Designing an antibody against an Okeania pentapeptide repeat protein

A tryptophan in a helix was the landmark of our site on a pentapeptide repeat-containing protein from an unclassified Okeania. The binder was an antibody Fv. All structures and outcomes here came from computational prediction of the interface, and none was measured.

Target sequence, possibly a single domain: MITLLSGHDINGNFQGANLTYANLEGANLANAELSNSRLTGAILRGANLQGEILEKADFENANLAGVNFKGAHLEGANFQGIEAEYISWDTIQLCNTILPHGSISDHDCIEPI

Starting Fv: VH: QVQLVQSGAEVKKPGSSVKVSCKASGGTDKIKAVSWVRQAPGQGLEWMGWINTILGKTNYAQKFQGRVIITADESSNTAYMELNSLKSEDTAVYYCAKKTNKFDPYDPDKGTYGLDIWGQGTMVTVSS VL: DIVLTQTPLSLPVSLGDQASISCRSSQSLLNSNGNTYLHWYLQKPGQSPKLLIYKVSNRASGVPDRFSGSGSGTDFTLKISRVEAEDLGVYFCSQILRGLPLTFGAGTKLELK

Here is the predicted structure of the unmutated complex.
């Protein structure tokens, strides 16, 4: 099912929501709760995800061109099948994050509290 | 290769404060997470706390809670550690340290997870 | 807080000797993600600490293969197969267990007999 949410400010709780193949091009998602959401194959071109809580969000095969992930919390998030050059990996927190080729990063898991 | 360059040595009186700077330069690494570690003369290493600018988070070792303030200025790529109410037992070399931010998504096992970038240390002497 | 106990505190050697340094933790350092963030540092006189071994057994960049690390759970060992003059100094183990402060062992001074 294709959901037409392109260009909208998306507010509210989408925790665990099924957004598979959704059209979210240019959407502002900074005020949405997206942990555990399923975004498989979703079109997120130009969407704003800065500072978002994306724990365990599933972006498998999503179109992430121009997405801003700066400051996003990506523990357990799945990026399998996306193009790696669309992500500025050194500006985000990576723990148990599935990388584009399927391996898992624990780069940022080692932070004291 | 990035370097952490710290401010110079200081001599302080008991009851005063010190603020040590730690600037990241000579590379592309931005301040992301920085720890402060001190070493009293002839003693071991003692973690004081850290700042993570991505998470907007600061944590302090219990021993220093209430006396230490760790901050960062992203525009100057500089971290700071301020220690208040100094005592003679605070005489030590103070280090800033971080791990590299560099990450290769095609070779994620190629990297360090320890503190692989250390400042040169700042001697703080507290005496009457 | 996790206490790291290093033995010996002083290790006199002749050049060419094999050296072995123990680090014992007050509780298991196995994280829930299956990793162990036990690291070793060398501090030479008048210098900052330098990372030697990370995650129990991985040599940091530029560290010679005469250094090796091993262990699991609570017991860890650093070995130097053939001590050279540049290896003299104080060795520290350190740990990060999620949710607890970073701590260091008291150090082991490797010195000439």
């Amino acid at each position: 099912m294709i959901t037409l949410l392109s260009g909208h400010d998306i507010n509210g709780n989408f925790q665990g929501a099924n957004l598979t193949y959704a059209n979210l091009e240019g959407a502002n998602l900074a005020n949405a709760e997206l942990s555990n959401s399923r975004l498989t194959g979703a079109i997120l071109r130009g969407a704003n995800l800065q500072g978002e809580i994306l724990e365990k969000a599933d972006f498998e095969n999503a179109n992430l061109a121009g997405v801003n992930f700066k400051g996003a919390h990506l523990e357990g998030a799945n990026f399998q099948g996306i193009e790696a050059e669309y992500i500025s990996w050194d500006t985000i927190q990576l723990c148990n994050t599935i990388l584009p080729h399927g391996s898992i990063s624990d780069h940022d898991c080692i932070e004291p509290i | 290769q990035v370097q952490l360059v710290q401010s110079g040595a200081e001599v302080k009186k008991p009851g005063s404060s010190v603020k040590v700077s730690c600037k990241a330069s000579g590379g592309t690494d931005k301040i992301k997470a920085v720890s402060w570690v001190r070493q009293a003369p002839g003693q071991g290493l003692e973690w004081m706390g850290w700042i993570n600018t991505i998470l907007g988070k600061t944590n302090y070792a219990q021993k220093f809670q209430g006396r230490v303030i760790i901050t960062a200025d992203e525009s100057s790529n500089t971290a700071y550690m301020e220690l208040n109410s100094l005592k003679s037992e605070d005489t030590a070399v103070y280090y800033c340290a971080k791990k590299t931010n560099k990450f290769d998504p095609y070779d994620p096992d190629k990297g360090t997870y320890g503190l692989d970038i250390w400042g040169q240390g700042t001697m703080v002497t507290v005496s009457s | 807080d996790i206490v790291l106990t290093q033995t010996p505190l002083s290790l006199p050697v002749s050049l060419g000797d094999q050296a072995s340094i123990s680090c014992r933790s007050s509780q298991s350092l196995l994280n829930s993600n299956g990793n162990t963030y036990l690291h070793w540092y060398l501090q030479k006189p008048g210098q900052s600490p330098k990372l030697l071994i990370y995650k129990v057994s991985n040599r940091a960049s530029g560290v010679p293969d005469r250094f090796s690390g091993s262990g699991s759970g609570t017991d860890f060992t650093l070995k130097i197969s053939r001590v050279e003059a540049e290896d003299l100094g104080v060795y520290f183990c350190s740990q990060i267990l999620r949710g607890l402060p970073l701590t260091f062992g008291a150090g082991t001074k490797l010195e000439l007999k």

Binder residues carry H: or L: for the heavy or light chain, and target residues have no prefix. Numbering is sequential along each chain rather than by an antibody scheme.

That tryptophan was W89, and in the starting model CDR-H3 lay against it and its neighbours L94 and L99. Both chains also met the target's acidic C-terminal tail, from D106 to I113. Each step was built on the current lead and compared with it.

Step 1. With H:K102->R, predicted affinity went down. The CDR-H3 lysine had only grazed H107, and the arginine variant could not be placed with confidence. The charge was conserved, and so faint a contact did not explain the loss. We kept the starting design.

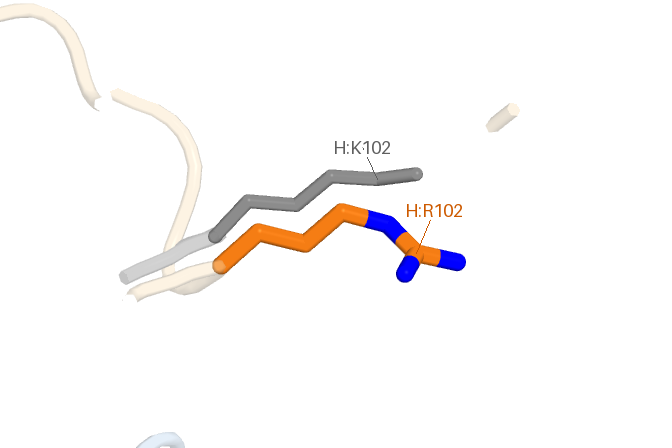
H:K102->R, with no target residue near enough to draw; in the close-ups, old side chains are gray, new ones orange and target residues blue. Only one of the repeated predictions is pictured each time, with dashes for its possible hydrogen bonds; some don't hold up in repeat predictions, and the text doesn't count them.

Step 2. The variant H:F103->I/H:Y106->D was predicted to destabilize binding. In CDR-H3, H:F103 had nestled among W89, L94, L99, S105 and H107, while H:Y106 rested on A84. No reliable complex emerged without these rings. Lost nonpolar surface was a plausible cause, but we could not apportion it between the replacements.

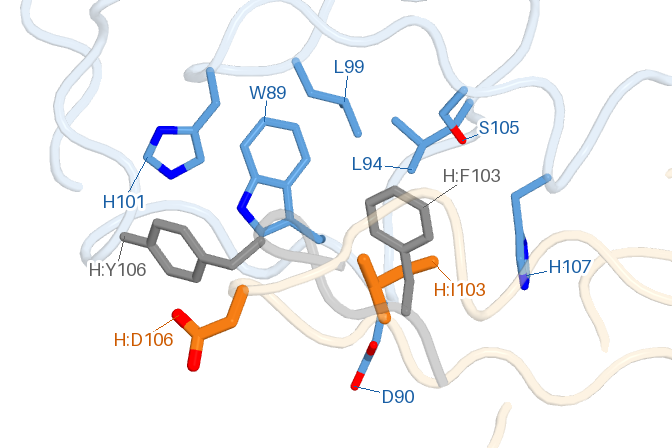
H:F103->I/H:Y106->D, with target residues including W89, L94, L99, H101 and H107.

Step 3. After H:D107->N/L:N35->D/L:I96->M, the predicted affinity for the target was higher. Neither residue at H:107 made steady contact. In CDR-L1, the new aspartate gave up the asparagine's hydrogen bond to D106, and in CDR-L3, methionine lay against I110 as isoleucine had.

The gains appeared nearby: L:R98 packed against E111 and formed a salt bridge with it, and L:G99 made a backbone hydrogen bond to it. That firmer hold on the tail may have outweighed the lost bonds from H:K99 to D108 and from H:P105 to H101. No single replacement could take the credit, and all three entered the current lead.

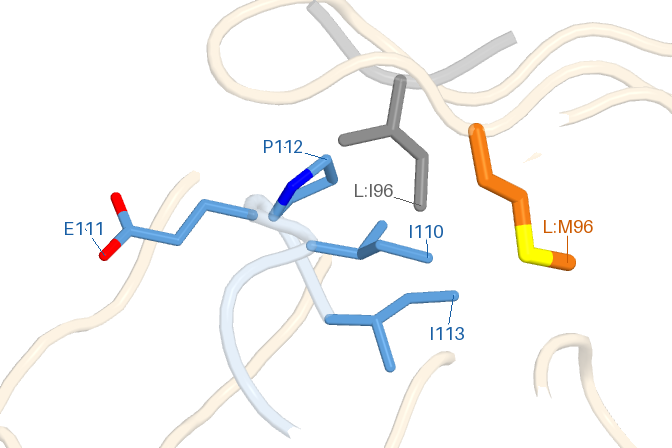
L:I96->M beside target I110, E111, P112 and I113.

Step 4. The computed change in binding for H:L115->Y was a decrease. Neither side chain at this CDR-H3 position held the target steadily. H:P105 regained its backbone bond to H101, but L:R98 stopped packing against E111, so the effect was probably indirect. The leucine stayed.

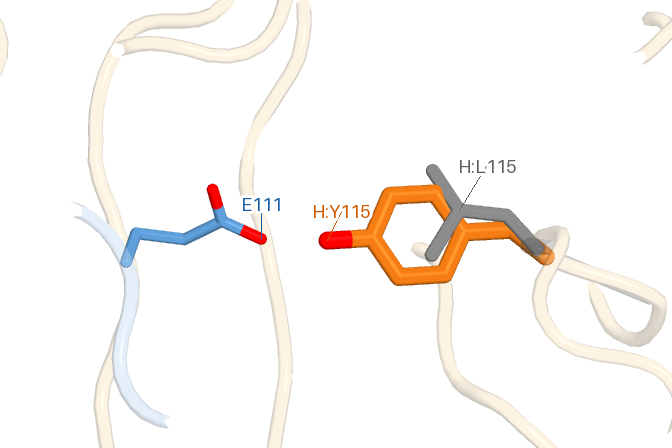
H:L115->Y with target E111, the old binder overlaid on the new pose.

Step 5. H:A33->N/L:G99->R/L:L100->I sent predicted affinity down. The asparagine in CDR-H1 brushed D108 and I110, where alanine had made no steady contact. In CDR-L3, arginine leaned on I113 but lacked the glycine's backbone bond to E111, and isoleucine just reached P112, where leucine had grazed E111 as well.

H:W50 and H:L55 picked up some packing, but the L:R98 salt bridge to E75 and the H:I54 backbone bond to H73 disappeared. Trading polar bonds for packing may have been costly, and the set was dropped.

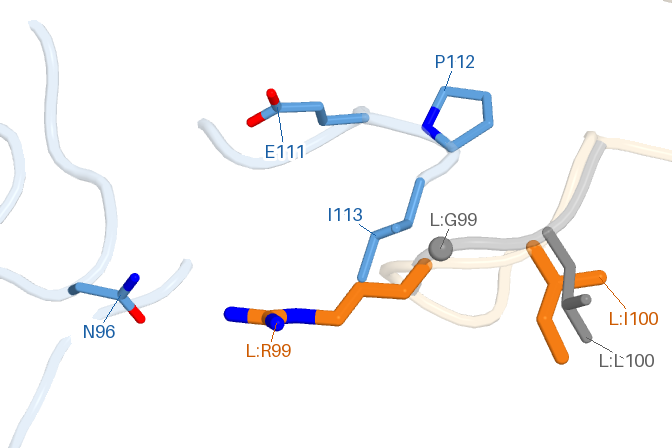
L:G99->R/L:L100->I near target E111, P112 and I113, the old binder overlaid on the new pose.

Step 6. The variant H:W50->R/H:L55->A/H:L115->Y was predicted to be strongly destabilizing for binding. In CDR-H2, H:W50 had lain against E111 and P112 and hydrogen-bonded to the P112 backbone, while H:L55 covered Q93 and E111. H:L115 had no steady contact. Arginine lacks the broad ring surface that suits a proline, but with three replacements and no trustworthy pose, the blame remained unassigned.

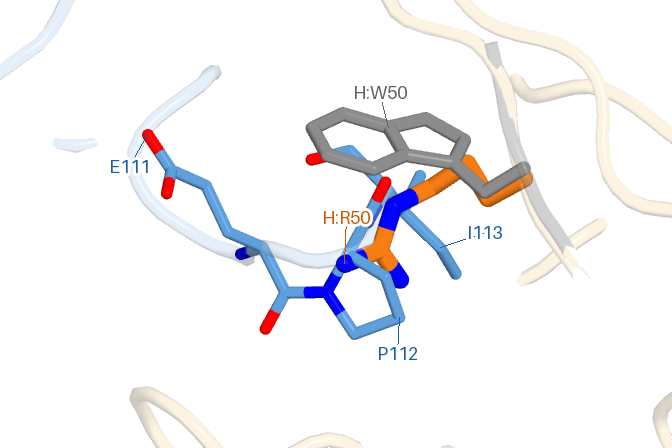
H:W50->R near target E111, P112 and I113, the variant overlaid on the earlier pose.

Step 7. After L:Y37->W, the modelled affinity was lower. The CDR-L1 tyrosine had packed against I110, whereas tryptophan met D106 and C109. H:W50 and H:N52 picked up I110, but H:W47 and H:W50 both lost P112, and H:I54 lost G71. The larger ring seemed to shift the tail out of its aromatic seat, and we retained tyrosine.

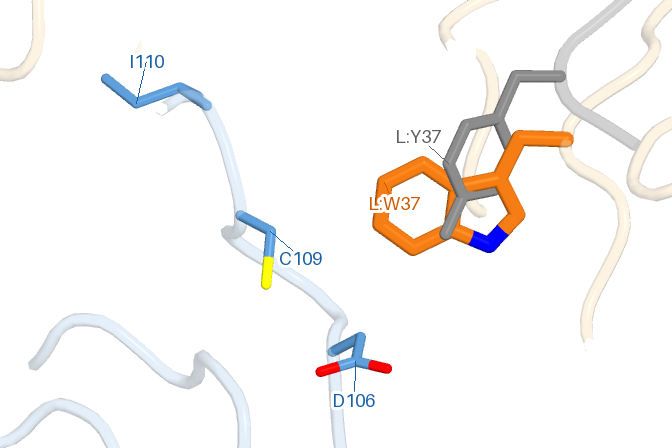
L:Y37->W with target D106, C109 and I110.

Step 8. For H:Y106->I/H:L115->F/L:L102->M, the computed change in binding was a large decrease. H:Y106 had rested on A84 and H101, H:L115 had no steady partner, and L:L102 in CDR-L3 lightly touched P112. Every new residue was hydrophobic, yet the complex could not be modelled with confidence, and no one replacement could be singled out.

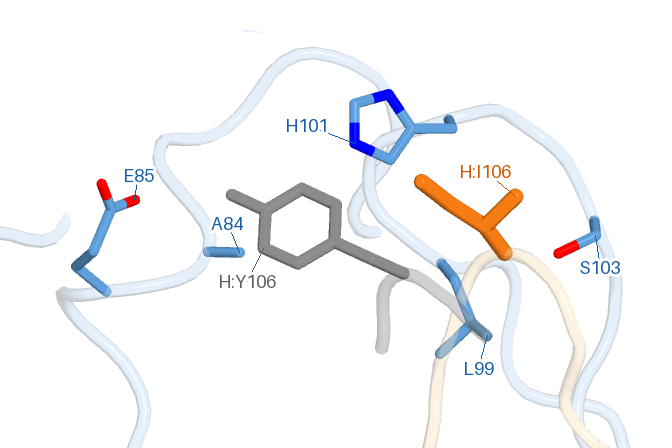
H:Y106->I near target A84, L99 and H101, the variant overlaid on the earlier pose.

Step 9. With H:F103->G/L:L102->F, predicted affinity went sharply down, and no dependable pose was found. Glycine removed the whole side chain that had filled the hollow beside W89, and probably loosened the loop too. That was the likelier cause, although a phenylalanine where leucine had just reached P112 could also have contributed.

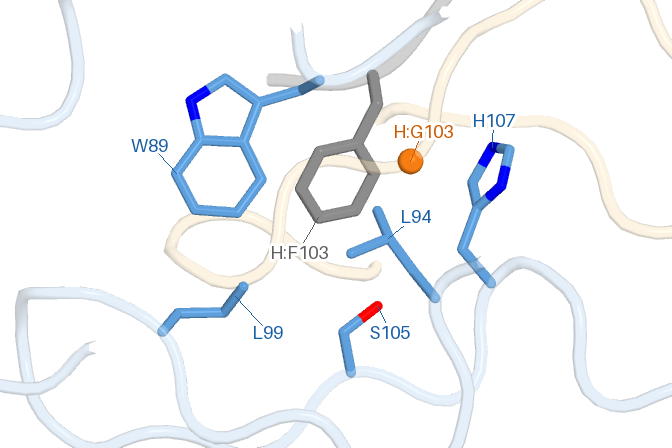
H:F103->G with target W89, L94, L99, S105 and H107, the variant overlaid on the earlier pose.

Step 10. The single replacement H:L55->A was predicted to destabilize binding severely. The leucine had packed against Q93 and E111, and the alanine variant had no convincing placement. Even polar side chains have nonpolar stems, which a methyl group was presumably too short to cover. This replacement alone could have accounted for step 6, leaving the effect of H:W50->R unknown.

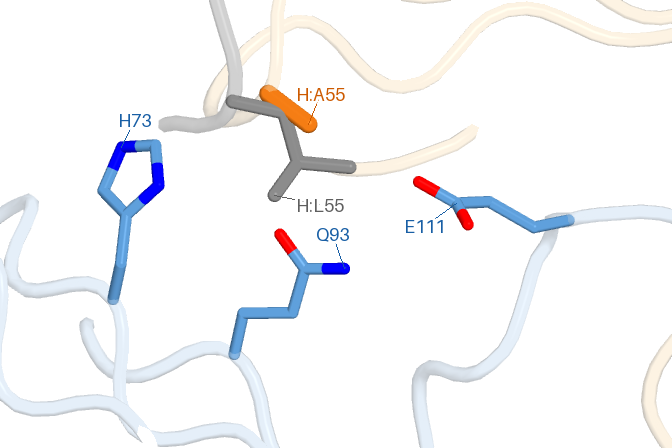
H:L55->A with target H73, Q93 and E111.

Step 11. After H:Y106->D, the expected affinity for the target was lower. Aspartate made a hydrogen bond to H101 but gave up the tyrosine's packing on A84 and H101. H:P105 also lost A84, and L:D35 came close to the like-charged D106. A new hydrogen bond apparently did not repay the lost ring surface, so tyrosine remained.

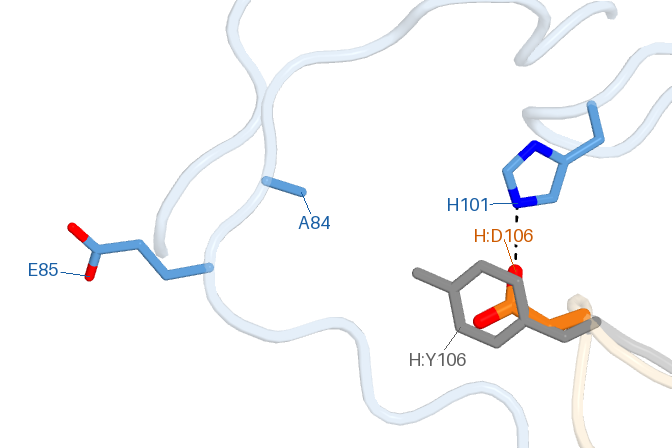
H:Y106->D with target A84, E85 and H101.

Step 12. The modelled change in binding for H:K32->R/H:Y106->T/L:L100->T was a steep decrease. H:K32, in CDR-H1, had bonded to the I92 backbone and formed a salt bridge with D108. Arginine kept the charge but altered its reach and shape. The threonines replaced the ring on A84 and H101 and a leucine that skimmed E111 and P112. Without a reliable pose, these effects could not be separated.

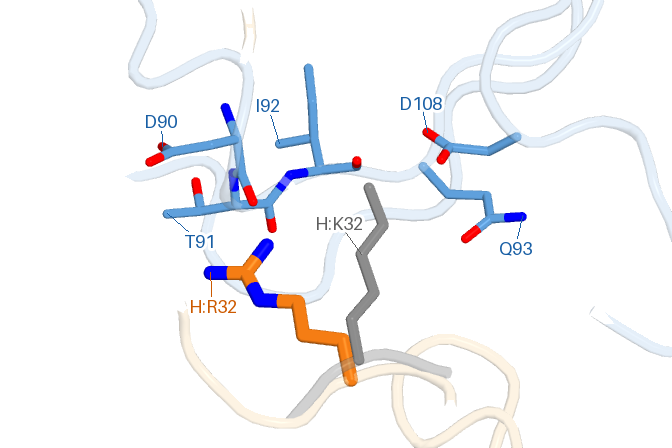
H:K32->R near target I92, Q93 and D108, the variant overlaid on the earlier pose.

Step 13. H:F103->L/L:R98->K drove predicted affinity far down and left the pose uncertain. L:R98 had bridged E75 and E111 while packing against C109 and E111, a span better suited to arginine's broad charged group than to lysine's amine. Leucine, likewise, offered less flat surface to the W89 hollow than phenylalanine. Either conservative replacement, or both, could have been responsible.

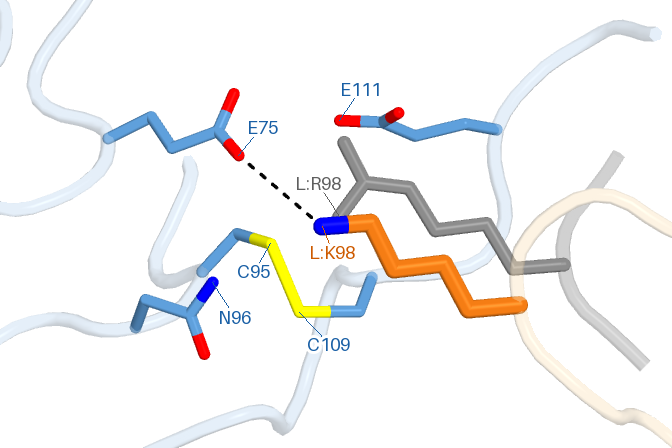
L:R98->K with target E75, C95, C109 and E111.

Step 14. The variant H:G56->D was predicted to stabilize binding. Neither residue at this CDR-H2 position made steady contact. Over in the light chain, L:K55 regained a salt bridge with D106, while L:N33 lost a hydrogen bond to it and L:D35 sat close to its like charge. These mixed changes did not clearly explain the gain. The aspartate joined the current lead.

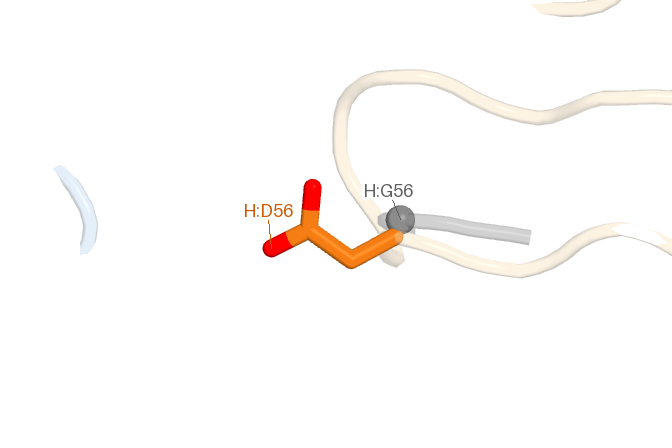
H:G56->D, with no target residue near enough to draw.

Step 15. After L:G99->F/L:L100->K, the predicted affinity was higher. Phenylalanine preserved the backbone bond to E111, unlike the arginine of step 5, and added packing against E111 and I113. Lysine only skimmed the tail and lost the leucine's backbone bond to I113. H:N59 and L:P101 also lost contacts with I113, and H:L55 with E111. Covering the tail with a ring plausibly outweighed those losses, though neither replacement was tested alone. Both were carried forward.

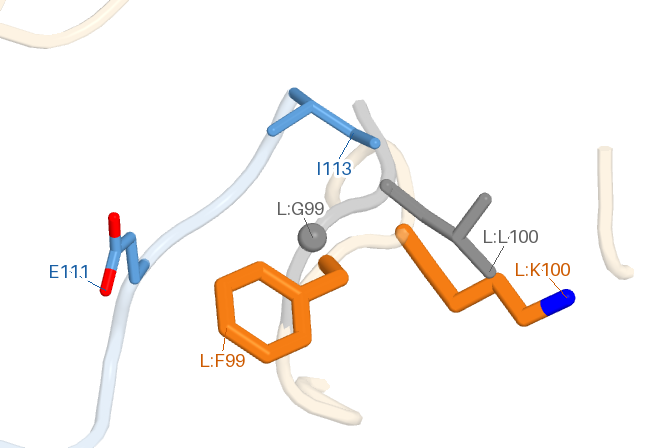
L:G99->F/L:L100->K with target E111 and I113.

Step 16. The computed change in binding for H:N101->R/H:F103->I was a large decrease. In CDR-H3, H:N101 had packed against D90. Arginine instead formed a salt bridge with D108 and bonded to the I92 backbone, which H:K32 then lost, suggesting competition for one site. H:N52 also lost its bond to Q93. Isoleucine still reached W89 and L94, but no longer L99, S105 or H107. Both an underfilled hollow and crowded positive charges may have mattered.

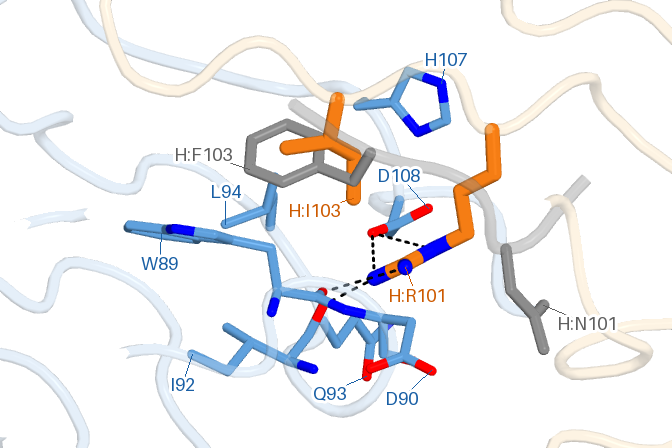
H:N101->R/H:F103->I with target residues including W89, I92, L94, H107 and D108.

Step 17. With H:P105->K, predicted affinity went far down, and no credible complex was obtained. The CDR-H3 proline had packed against W89 and P100. Its rigid ring probably both matched that surface and shaped the loop, roles that a flexible, charged lysine would fill poorly. The proline stayed.

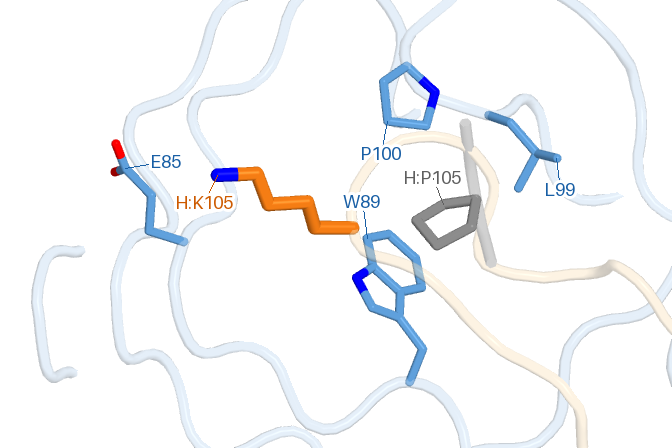
H:P105->K near target W89, L99 and P100, the variant overlaid on the earlier pose.

The best design overall came from step 15 and carried H:G56->D/H:D107->N/L:N35->D/L:I96->M/L:G99->F/L:L100->K. It was predicted to bind far better than the start, with a confidently modelled interface.

Final Fv: VH: QVQLVQSGAEVKKPGSSVKVSCKASGGTDKIKAVSWVRQAPGQGLEWMGWINTILDKTNYAQKFQGRVIITADESSNTAYMELNSLKSEDTAVYYCAKKTNKFDPYNPDKGTYGLDIWGQGTMVTVSS VL: DIVLTQTPLSLPVSLGDQASISCRSSQSLLNSNGDTYLHWYLQKPGQSPKLLIYKVSNRASGVPDRFSGSGSGTDFTLKISRVEAEDLGVYFCSQMLRFKPLTFGAGTKLELK

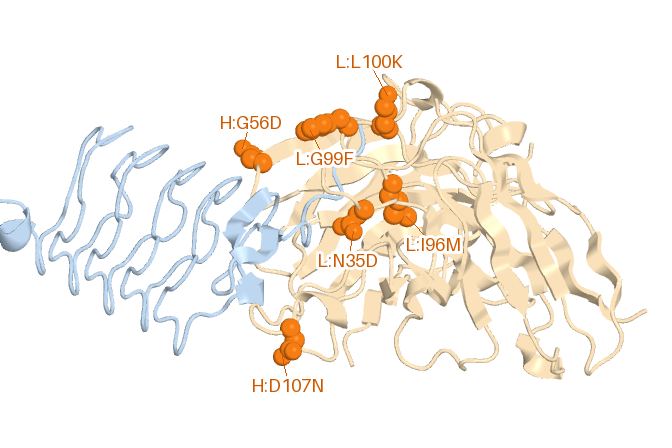
The final complex, with the target pale blue, the binder pale orange and side chains that differ from the start as orange spheres.

So what did this target want? Around W89, the predictions favored rings: phenylalanine at H:103 in the hollow, proline at H:105 against W89 and P100, and tyrosine at H:106 by H101. Every variant lacking that phenylalanine fared worse, though each carried a second replacement. At Q93, they favored the reach of leucine at H:55.

Along the tail, the favored model put H:W47, H:W50 and L:F99 around E111 to I113, with a backbone bond to E111 and tyrosines at H:113 and L:37 by D106. Its positive charges had specific partners: H:K32 with D108, L:K55 with D106, H:K57 with E111, and L:R98 with E75 and E111.

The predictions argued against shrinking the packing side chains, enlarging L:Y37 or H:L115, putting a charge at H:105 or H:106, and assuming that lysine and arginine were interchangeable.